The target is the Ner winged helix-turn-helix DNA-binding domain-containing protein.

Target sequence: MSEQDQDWSPSRVVGEIKIRGGNLRALSRSSGLQADTLRNALYRHCPKYERIIAEYLQVSVETIWPSRYSIQAK

Starting nanobody, numbered sequentially rather than by an antibody scheme: EVQLVESGGGLVQAGGSLRLSCAASGFTVIYFRIGWYRQAPGKQRVVVASIAGGGITNYPDSVKGRFTISRDNAKNTVYLQMNSLKPEDTAVYYCAKIGPLDGEVDHWGQGTQVTVSS

Here is the predicted structure of the unmutated complex.
Amino acid sequence: MSEQDQDWSPSRVVGEIKIRGGNLRALSRSSGLQADTLRNALYRHCPKYERIIAEYLQVSVETIWPSRYSIQAK
Amino acid sequence: EVQLVESGGGLVQAGGSLRLSCAASGFTVIYFRIGWYRQAPGKQRVVVASIAGGGITNYPDSVKGRFTISRDNAKNTVYLQMNSLKPEDTAVYYCAKIGPLDGEVDHWGQGTQVTVSS
Repeated sequence: MSEQDQDWSPSRVVGEIKIRGGNLRALSRSSGLQADTLRNALYRHCPKYERIIAEYLQVSVETIWPSRYSIQAK
Repeated sequence: EVQLVESGGGLVQAGGSLRLSCAASGFTVIYFRIGWYRQAPGKQRVVVASIAGGGITNYPDSVKGRFTISRDNAKNTVYLQMNSLKPEDTAVYYCAKIGPLDGEVDHWGQGTQVTVSS
């Protein structure tokens, strides 16, 4: 079983934002970023943008992207 | 340009209720954590309710079950319903916009006085 099966999919992240009444592009602009900037966190490790998404959802970055945060990073 | 304007404070007898309002402008409330804080005389400001951008609420045990934070997204307004009020709830209540990266308050409202008589 790959590390990918533990990470939330891009569509799950987008869907969870929508369930709460928001959308990713508006969250990005509200955070002072260009509309498409937060989307980068769906596809690669972007700690700052991941924290913005995690705070909105109230789910830890380690829960959303365990493969990005579960390693022994120093 | 960011403004938070509290209203709804006043004098109420113990066991009573009040609803505070926080009208926000200059930002959209559903994309930030908004908190209600209170400061009793001689004490530090402490959180009594918060609502995350995505809608999840948090309360300390001292008010859980008595206080409810909510919002009206169309009016860009956040509320604090306070029930079963006690003299210990007497304080200035502040609405606050909380930054997503450091958990620090970005902006405070002016505060509204709540006084609960015994």

All structures and binding outcomes described here were predicted by computation, and none was measured in an experiment.

## Variant 1: Y31L, F32L, G53W

In the starting nanobody, the first template, Tyr31 of CDR1 lay against target Gly22, Ala26, Leu27, Ser30 and Tyr56. Binder Phe32 rested on target Ser30, and Gly53 of CDR2 grazed target Tyr56. With Y31L, F32L and G53W, predicted affinity fell, and the template was kept. No reliable complex emerged; losing the broad tyrosine contact or crowding in a tryptophan could each have been responsible.

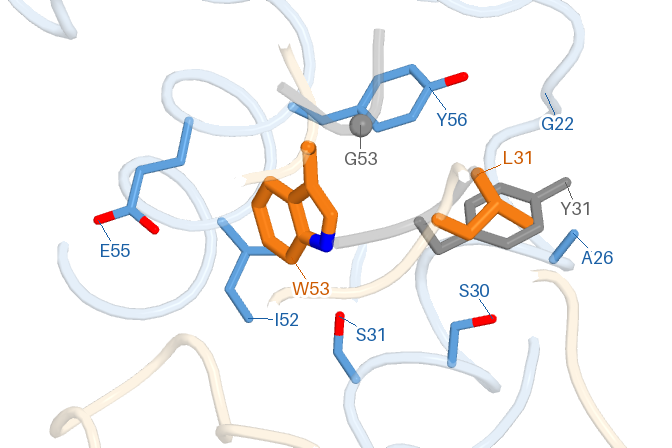
Y31L and G53W, with old side chains in gray, new ones in orange, and target residues, including Ala26, Ser30 and Tyr56, in blue. These views use one predicted model apiece and draw its polar contacts as dashes; the discussion ignores those that don't recur across predictions.

## Variant 2: R33S, A52Y, I56Y

Binder Arg33 formed a salt bridge with target Glu55 and a hydrogen bond to target Gln58, against which binder Ala52 and Ile56 also packed. Substituting R33S, A52Y and I56Y gave a far poorer predicted binder that could not be placed with confidence. Serine lacks arginine's charge and reach, and two tyrosines may have overfilled the space around target Gln58.

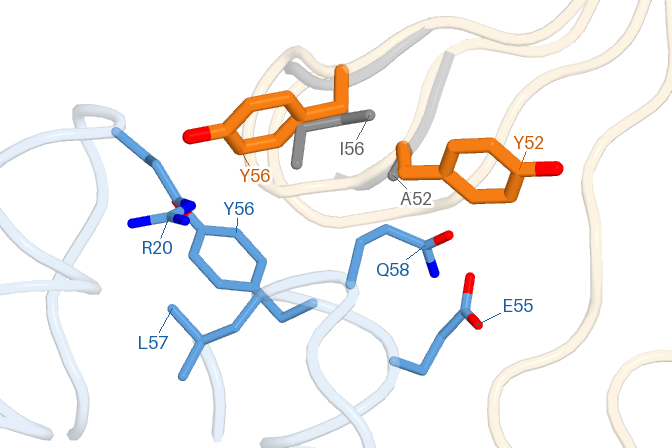
I56Y and A52Y, overlaid on the template's pose, near target Glu55, Tyr56 and Gln58.

## Variant 3: F32Q, I56A, G103L

F32Q replaced the ring on target Ser30, I56A shortened the side chain on target Gln58, and G103L altered a CDR3 position with no steady contact. Predicted affinity rose, and this variant became the template.

Binder Gln32 hydrogen-bonded to the backbone of target Ser30, binder Ala56 still reached target Gln58, and binder Leu103 lay against target Glu55. Glutamate has a nonpolar stretch below its charged tip, which may suit leucine. Any of the three substitutions could have supplied the gain.

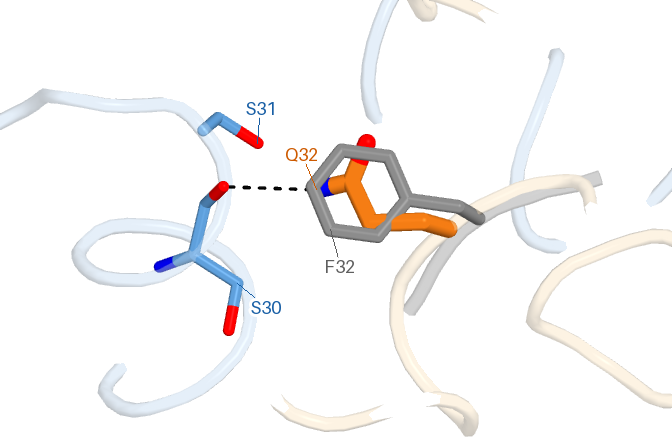
F32Q beside target Ser30 and Ser31.

## Variant 4: I30V, Y31S

I30V trimmed a residue that only brushed target Gly21, Gly22 and Tyr56. Y31S removed the tyrosine, which in this template covered target Gly22, Ala26, Leu27 and Ser30 and hydrogen-bonded to the backbone of target Asn23. Predicted affinity fell sharply, leaving the binding position uncertain. Y31S was the likelier cause, since serine cannot cover a helix surface as an aromatic ring does.

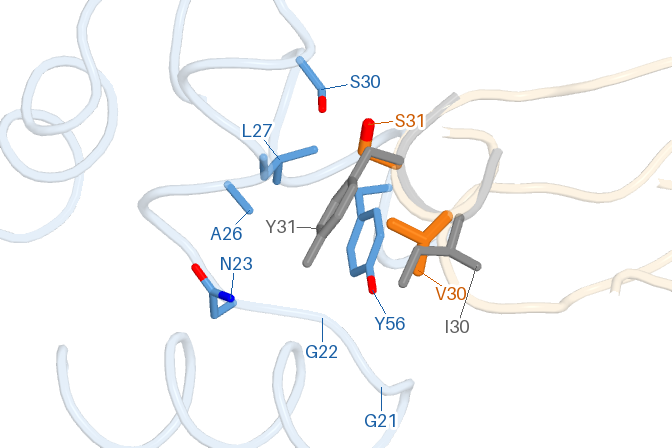
Y31S and I30V, overlaid on the template's pose, near target Gly21, Asn23, Ala26 and Leu27.

## Variant 5: Q32L, N58K

Q32L replaced the glutamine bonded to the backbone of target Ser30, while N58K changed a CDR2 asparagine with no lasting contact. The result was a better predicted binder and was carried forward as the template.

Binder Leu32 only skimmed target Ser30, as binder Lys58 did target Gln58. These faint contacts did not explain the gain, but the glutamine's hydrogen bond was apparently dispensable.

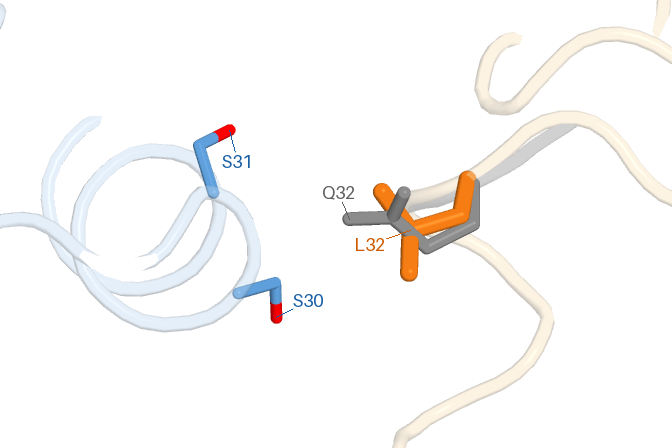
Q32L next to target Ser30 and Ser31.

## Variant 6: R33H, A52Q, G53Y

R33H changed the arginine holding target Glu55 and Gln58, A52Q the alanine against target Gln58, and G53Y the glycine grazing target Tyr56. This was a much poorer predicted binder, with no dependable model of the complex. Histidine is shorter than arginine and mostly neutral, so it probably lost the salt bridge. The larger CDR2 residues may also have obstructed close approach.

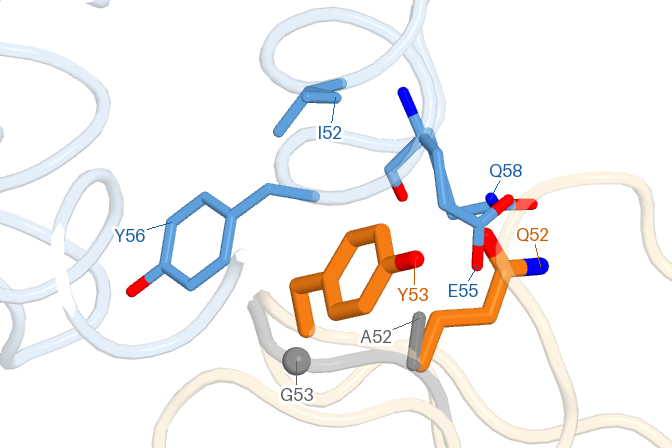
G53Y and A52Q, overlaid on the template's pose, near target Glu55, Tyr56 and Gln58.

## Variant 7: Y31I, R33N, G54Q

Y31I and R33N replaced the ring on the target's Ala26 helix and the partner of target Glu55. G54Q altered a glycine whose backbone hydrogen-bonded to that of target Tyr56. A large fall in predicted affinity followed, and new contacts could not be assigned. Three separate attachments may have been disturbed at once, so their individual costs stayed unknown.

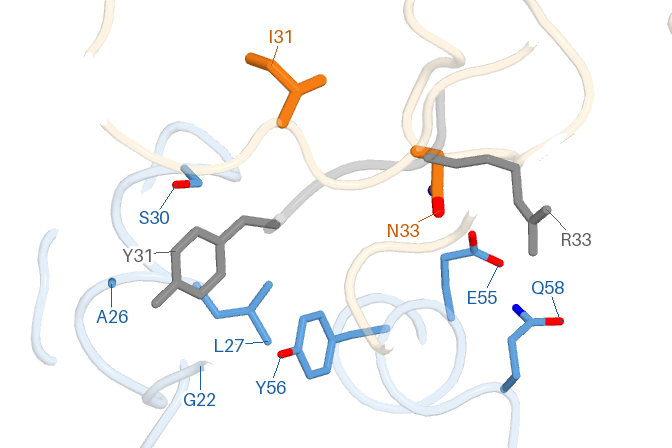
Y31I and R33N, overlaid on the template's pose, with target Ala26, Leu27, Glu55 and Gln58.

## Variant 8: L32Y, G53Y, A56S

Binder Leu32 and Gly53 lightly touched target Ser30 and Tyr56, respectively, and binder Ala56 sat against target Gln58. After L32Y, G53Y and A56S, predicted affinity fell steeply, and no convincing arrangement was found. An aromatic residue at binder position 53 had again accompanied a loss, suggesting that a glycine with little contact need not have empty space beside it.

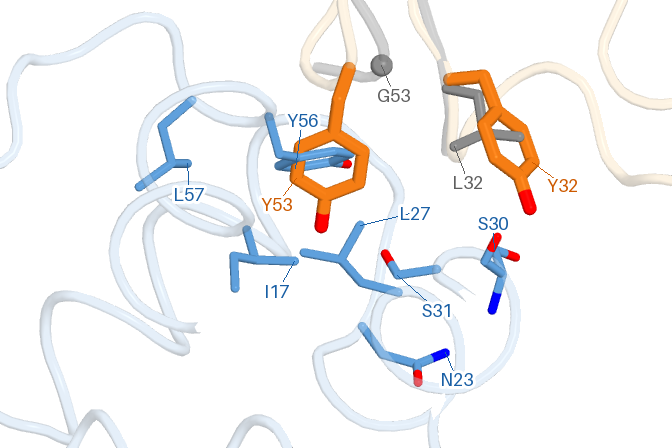
G53Y and L32Y, overlaid on the template's pose, near target Leu27, Ser30 and Tyr56.

## Variant 9: A52G, K58D, L103G

A52G and L103G removed side chains resting on target Gln58 and Glu55, respectively, and K58D reversed a charge at the edge of target Gln58. The variant was a far poorer predicted binder, without a well-defined interface. The glycines may have cost packing and loosened the loops, while aspartate may have been unfavorable facing the region around acidic target Glu55.

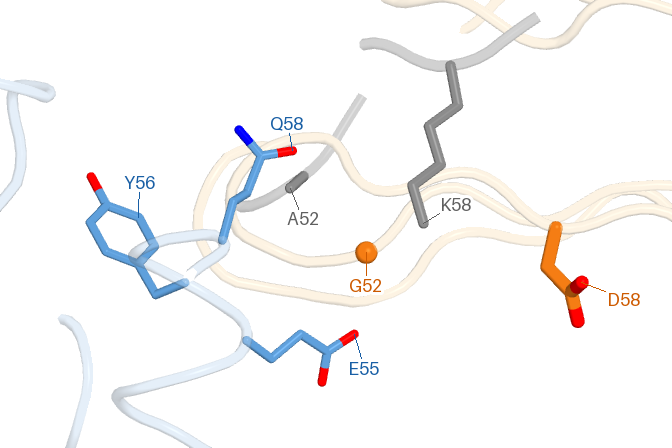
A52G and K58D with target Glu55, Tyr56 and Gln58.

## Variant 10: Y31T, R33Y, G54T

Y31T, R33Y and G54T revisited the residues that engaged the target's Ala26 helix, Glu55 side chain and Tyr56 backbone. Predicted affinity fell a long way, and the modelled placement was unreliable. As in variant 7, the new residues offered neither a ring at binder position 31 nor a positive charge at 33. Branched threonine may also have strained the CDR2 turn.

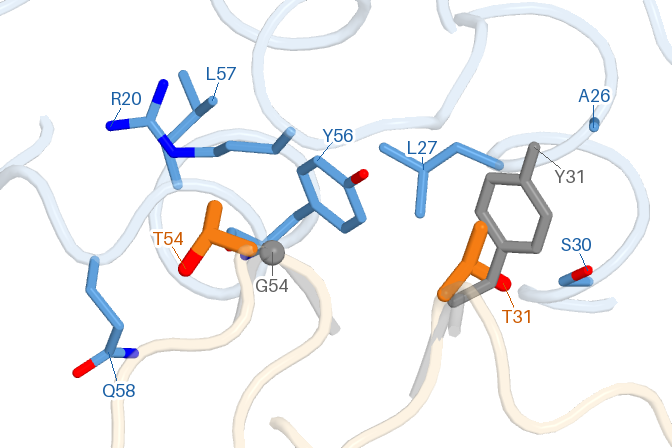
Y31T and G54T, overlaid on the template's pose, near target Ala26, Ser30 and Tyr56.

## Variant 11: G54W, P100Q

G54W replaced the glycine bonded to the backbone of target Tyr56. P100Q replaced a CDR3 proline that had begun against target Glu55 and now lay on target Ser31. Together they made a much poorer predicted binder with no settled position. Glycine allows backbone angles that other residues resist, so tryptophan may have distorted the turn, though losing proline's rigidity could also have mattered.

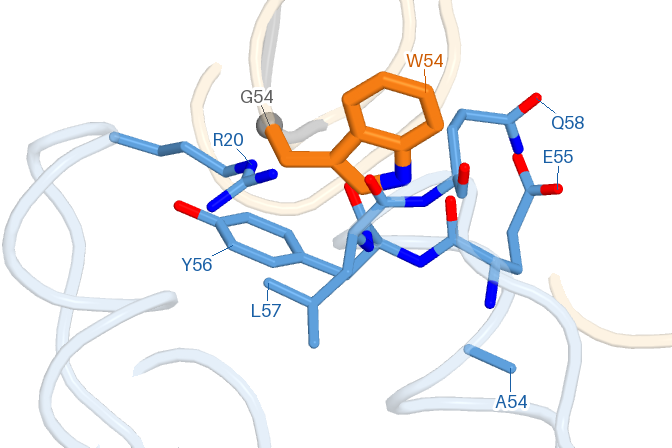
G54W, overlaid on the template's pose, near target Arg20, Tyr56 and Gln58.

## Variant 12: I30S, G53Y, L103F

Binder Ile30 brushed target Gly21 and Tyr56, binder Gly53 brushed the same tyrosine, and binder Leu103 leaned on target Glu55. With I30S, G53Y and L103F, predicted affinity fell heavily, and no trustworthy contacts were obtained. Bulk at binder position 53 was a recurring suspect, although it was never tested alone.

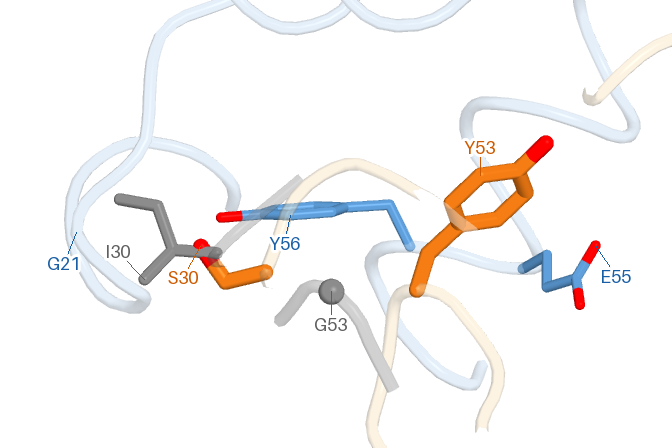
G53Y and I30S with target Gly21, Glu55 and Tyr56.

## Variant 13: L32F, A56T, K58D

L32F restored the original ring beside target Ser30. A56T enlarged the alanine packed against target Gln58, and K58D replaced the lysine that just reached it. The outcome was a far poorer predicted binder whose interface could not be modelled confidently. Binder Phe32 had been compatible with the starting complex, and K58D had also featured in variant 9, making the charge reversal a plausible but unproven cause.

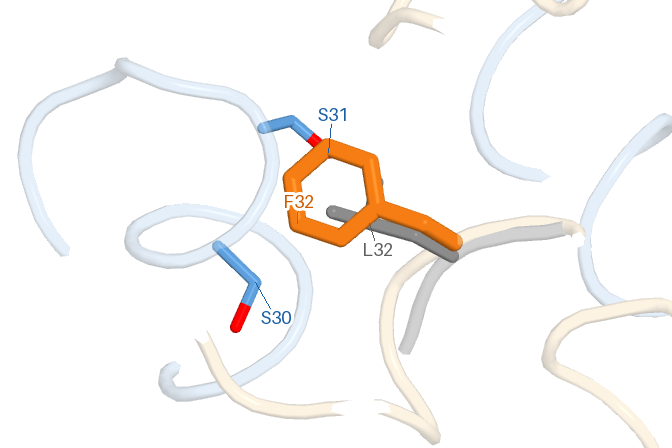
L32F, overlaid on the template's pose, beside target Ser30 and Ser31.

## Variant 14: V29F, I30T

V29F enlarged a CDR1 valine with no steady target contact, and I30T put a polar group where isoleucine had grazed target Gly21 and Tyr56. Predicted affinity fell greatly, and no clear binding mode remained. The old contacts were too slight to explain this. The substitutions may instead have reshaped the loop that presents binder Tyr31.

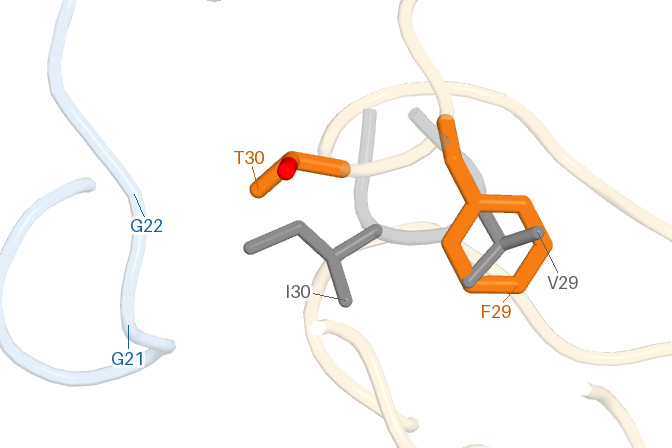
I30T and V29F, overlaid on the template's pose, near target Gly21 and Gly22.

## Variant 15: Y31F, L32W, L101F

Y31F removed the hydroxyl from the tyrosine bonded to the backbone of target Asn23. L32W enlarged the residue skimming target Ser30, and L101F replaced a CDR3 leucine nestled against target Lys48 and Ile52. This combination was a much poorer predicted binder, with an uncertain placement. The hydroxyl may have mattered, but crowding by either enlarged side chain was also possible.

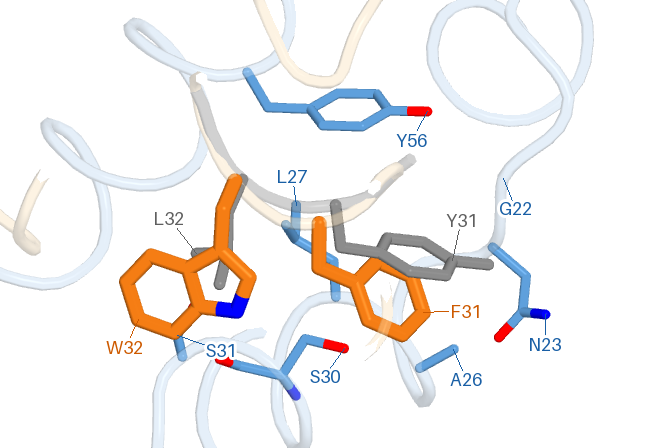
Y31F and L32W, overlaid on the template's pose, near target Asn23, Ala26 and Ser30.

## Variant 16: I34T, A56T, T57P

I34T in CDR1 and T57P in CDR2 changed residues with no steady target contact, while A56T changed the alanine against target Gln58. Predicted affinity rose, and the variant became the template.

Binder Thr56 kept the packing on target Gln58, and binder Thr34 and Pro57 gained no lasting contacts, so the interface did not explain the rise. Proline may have steadied CDR2, but its effect was not isolated. The result also suggested that A56T alone had not caused the loss in variant 13.

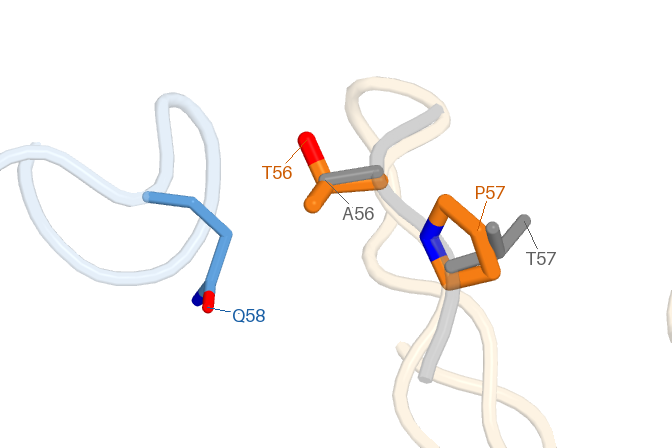
A56T and T57P with target Gln58.

## The final design

Variant 16 was the best design overall and a far better predicted binder than the starting nanobody. It carried F32L, I34T, I56T, T57P, N58K and G103L, and its interface was modelled with confidence.

Final sequence: EVQLVESGGGLVQAGGSLRLSCAASGFTVIYLRTGWYRQAPGKQRVVVASIAGGGTPKYPDSVKGRFTISRDNAKNTVYLQMNSLKPEDTAVYYCAKIGPLDLEVDHWGQGTQVTVSS

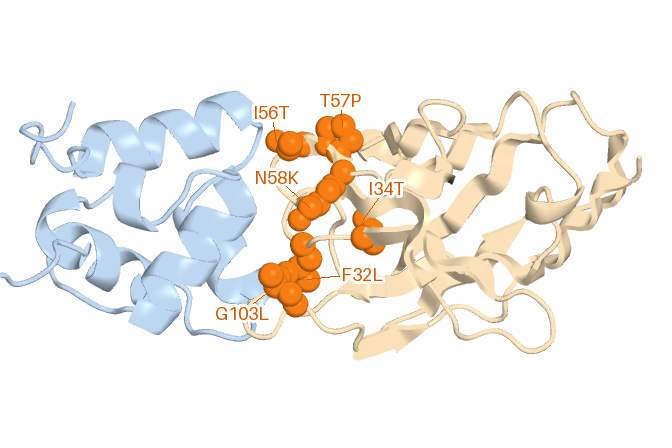
The final complex, with the target in pale blue, the binder in pale orange, and side chains that differ from the start as orange spheres.

## What the predictions favored

The predictions favored keeping the central contacts and adjusting their surroundings. In CDR1, that meant tyrosine at position 31, to cover target Gly22, Ala26, Leu27 and Ser30 and hydrogen-bond to the backbone of target Asn23. It also meant a long, positive arginine at 33, to engage target Glu55 and Gln58. Binder position 32, beside target Ser30, accepted phenylalanine, glutamine or leucine, depending on the accompanying residues.

In CDR2, the favored residues were small: Gly53, Gly54 with its backbone bond to target Tyr56, and Ala52 plus alanine or threonine at 56 against target Gln58. CDR3 supplied nonpolar packing, with Pro100 on target Ser31, Leu101 on target Lys48 and Ile52, and Leu103 on target Glu55.

The predictions disfavored every variant that replaced binder Ile30, Tyr31 or Arg33, added bulk at binder positions 52 to 54, or put aspartate at binder position 58. Because substitutions always came in groups, these are patterns to avoid rather than proven effects of single residues.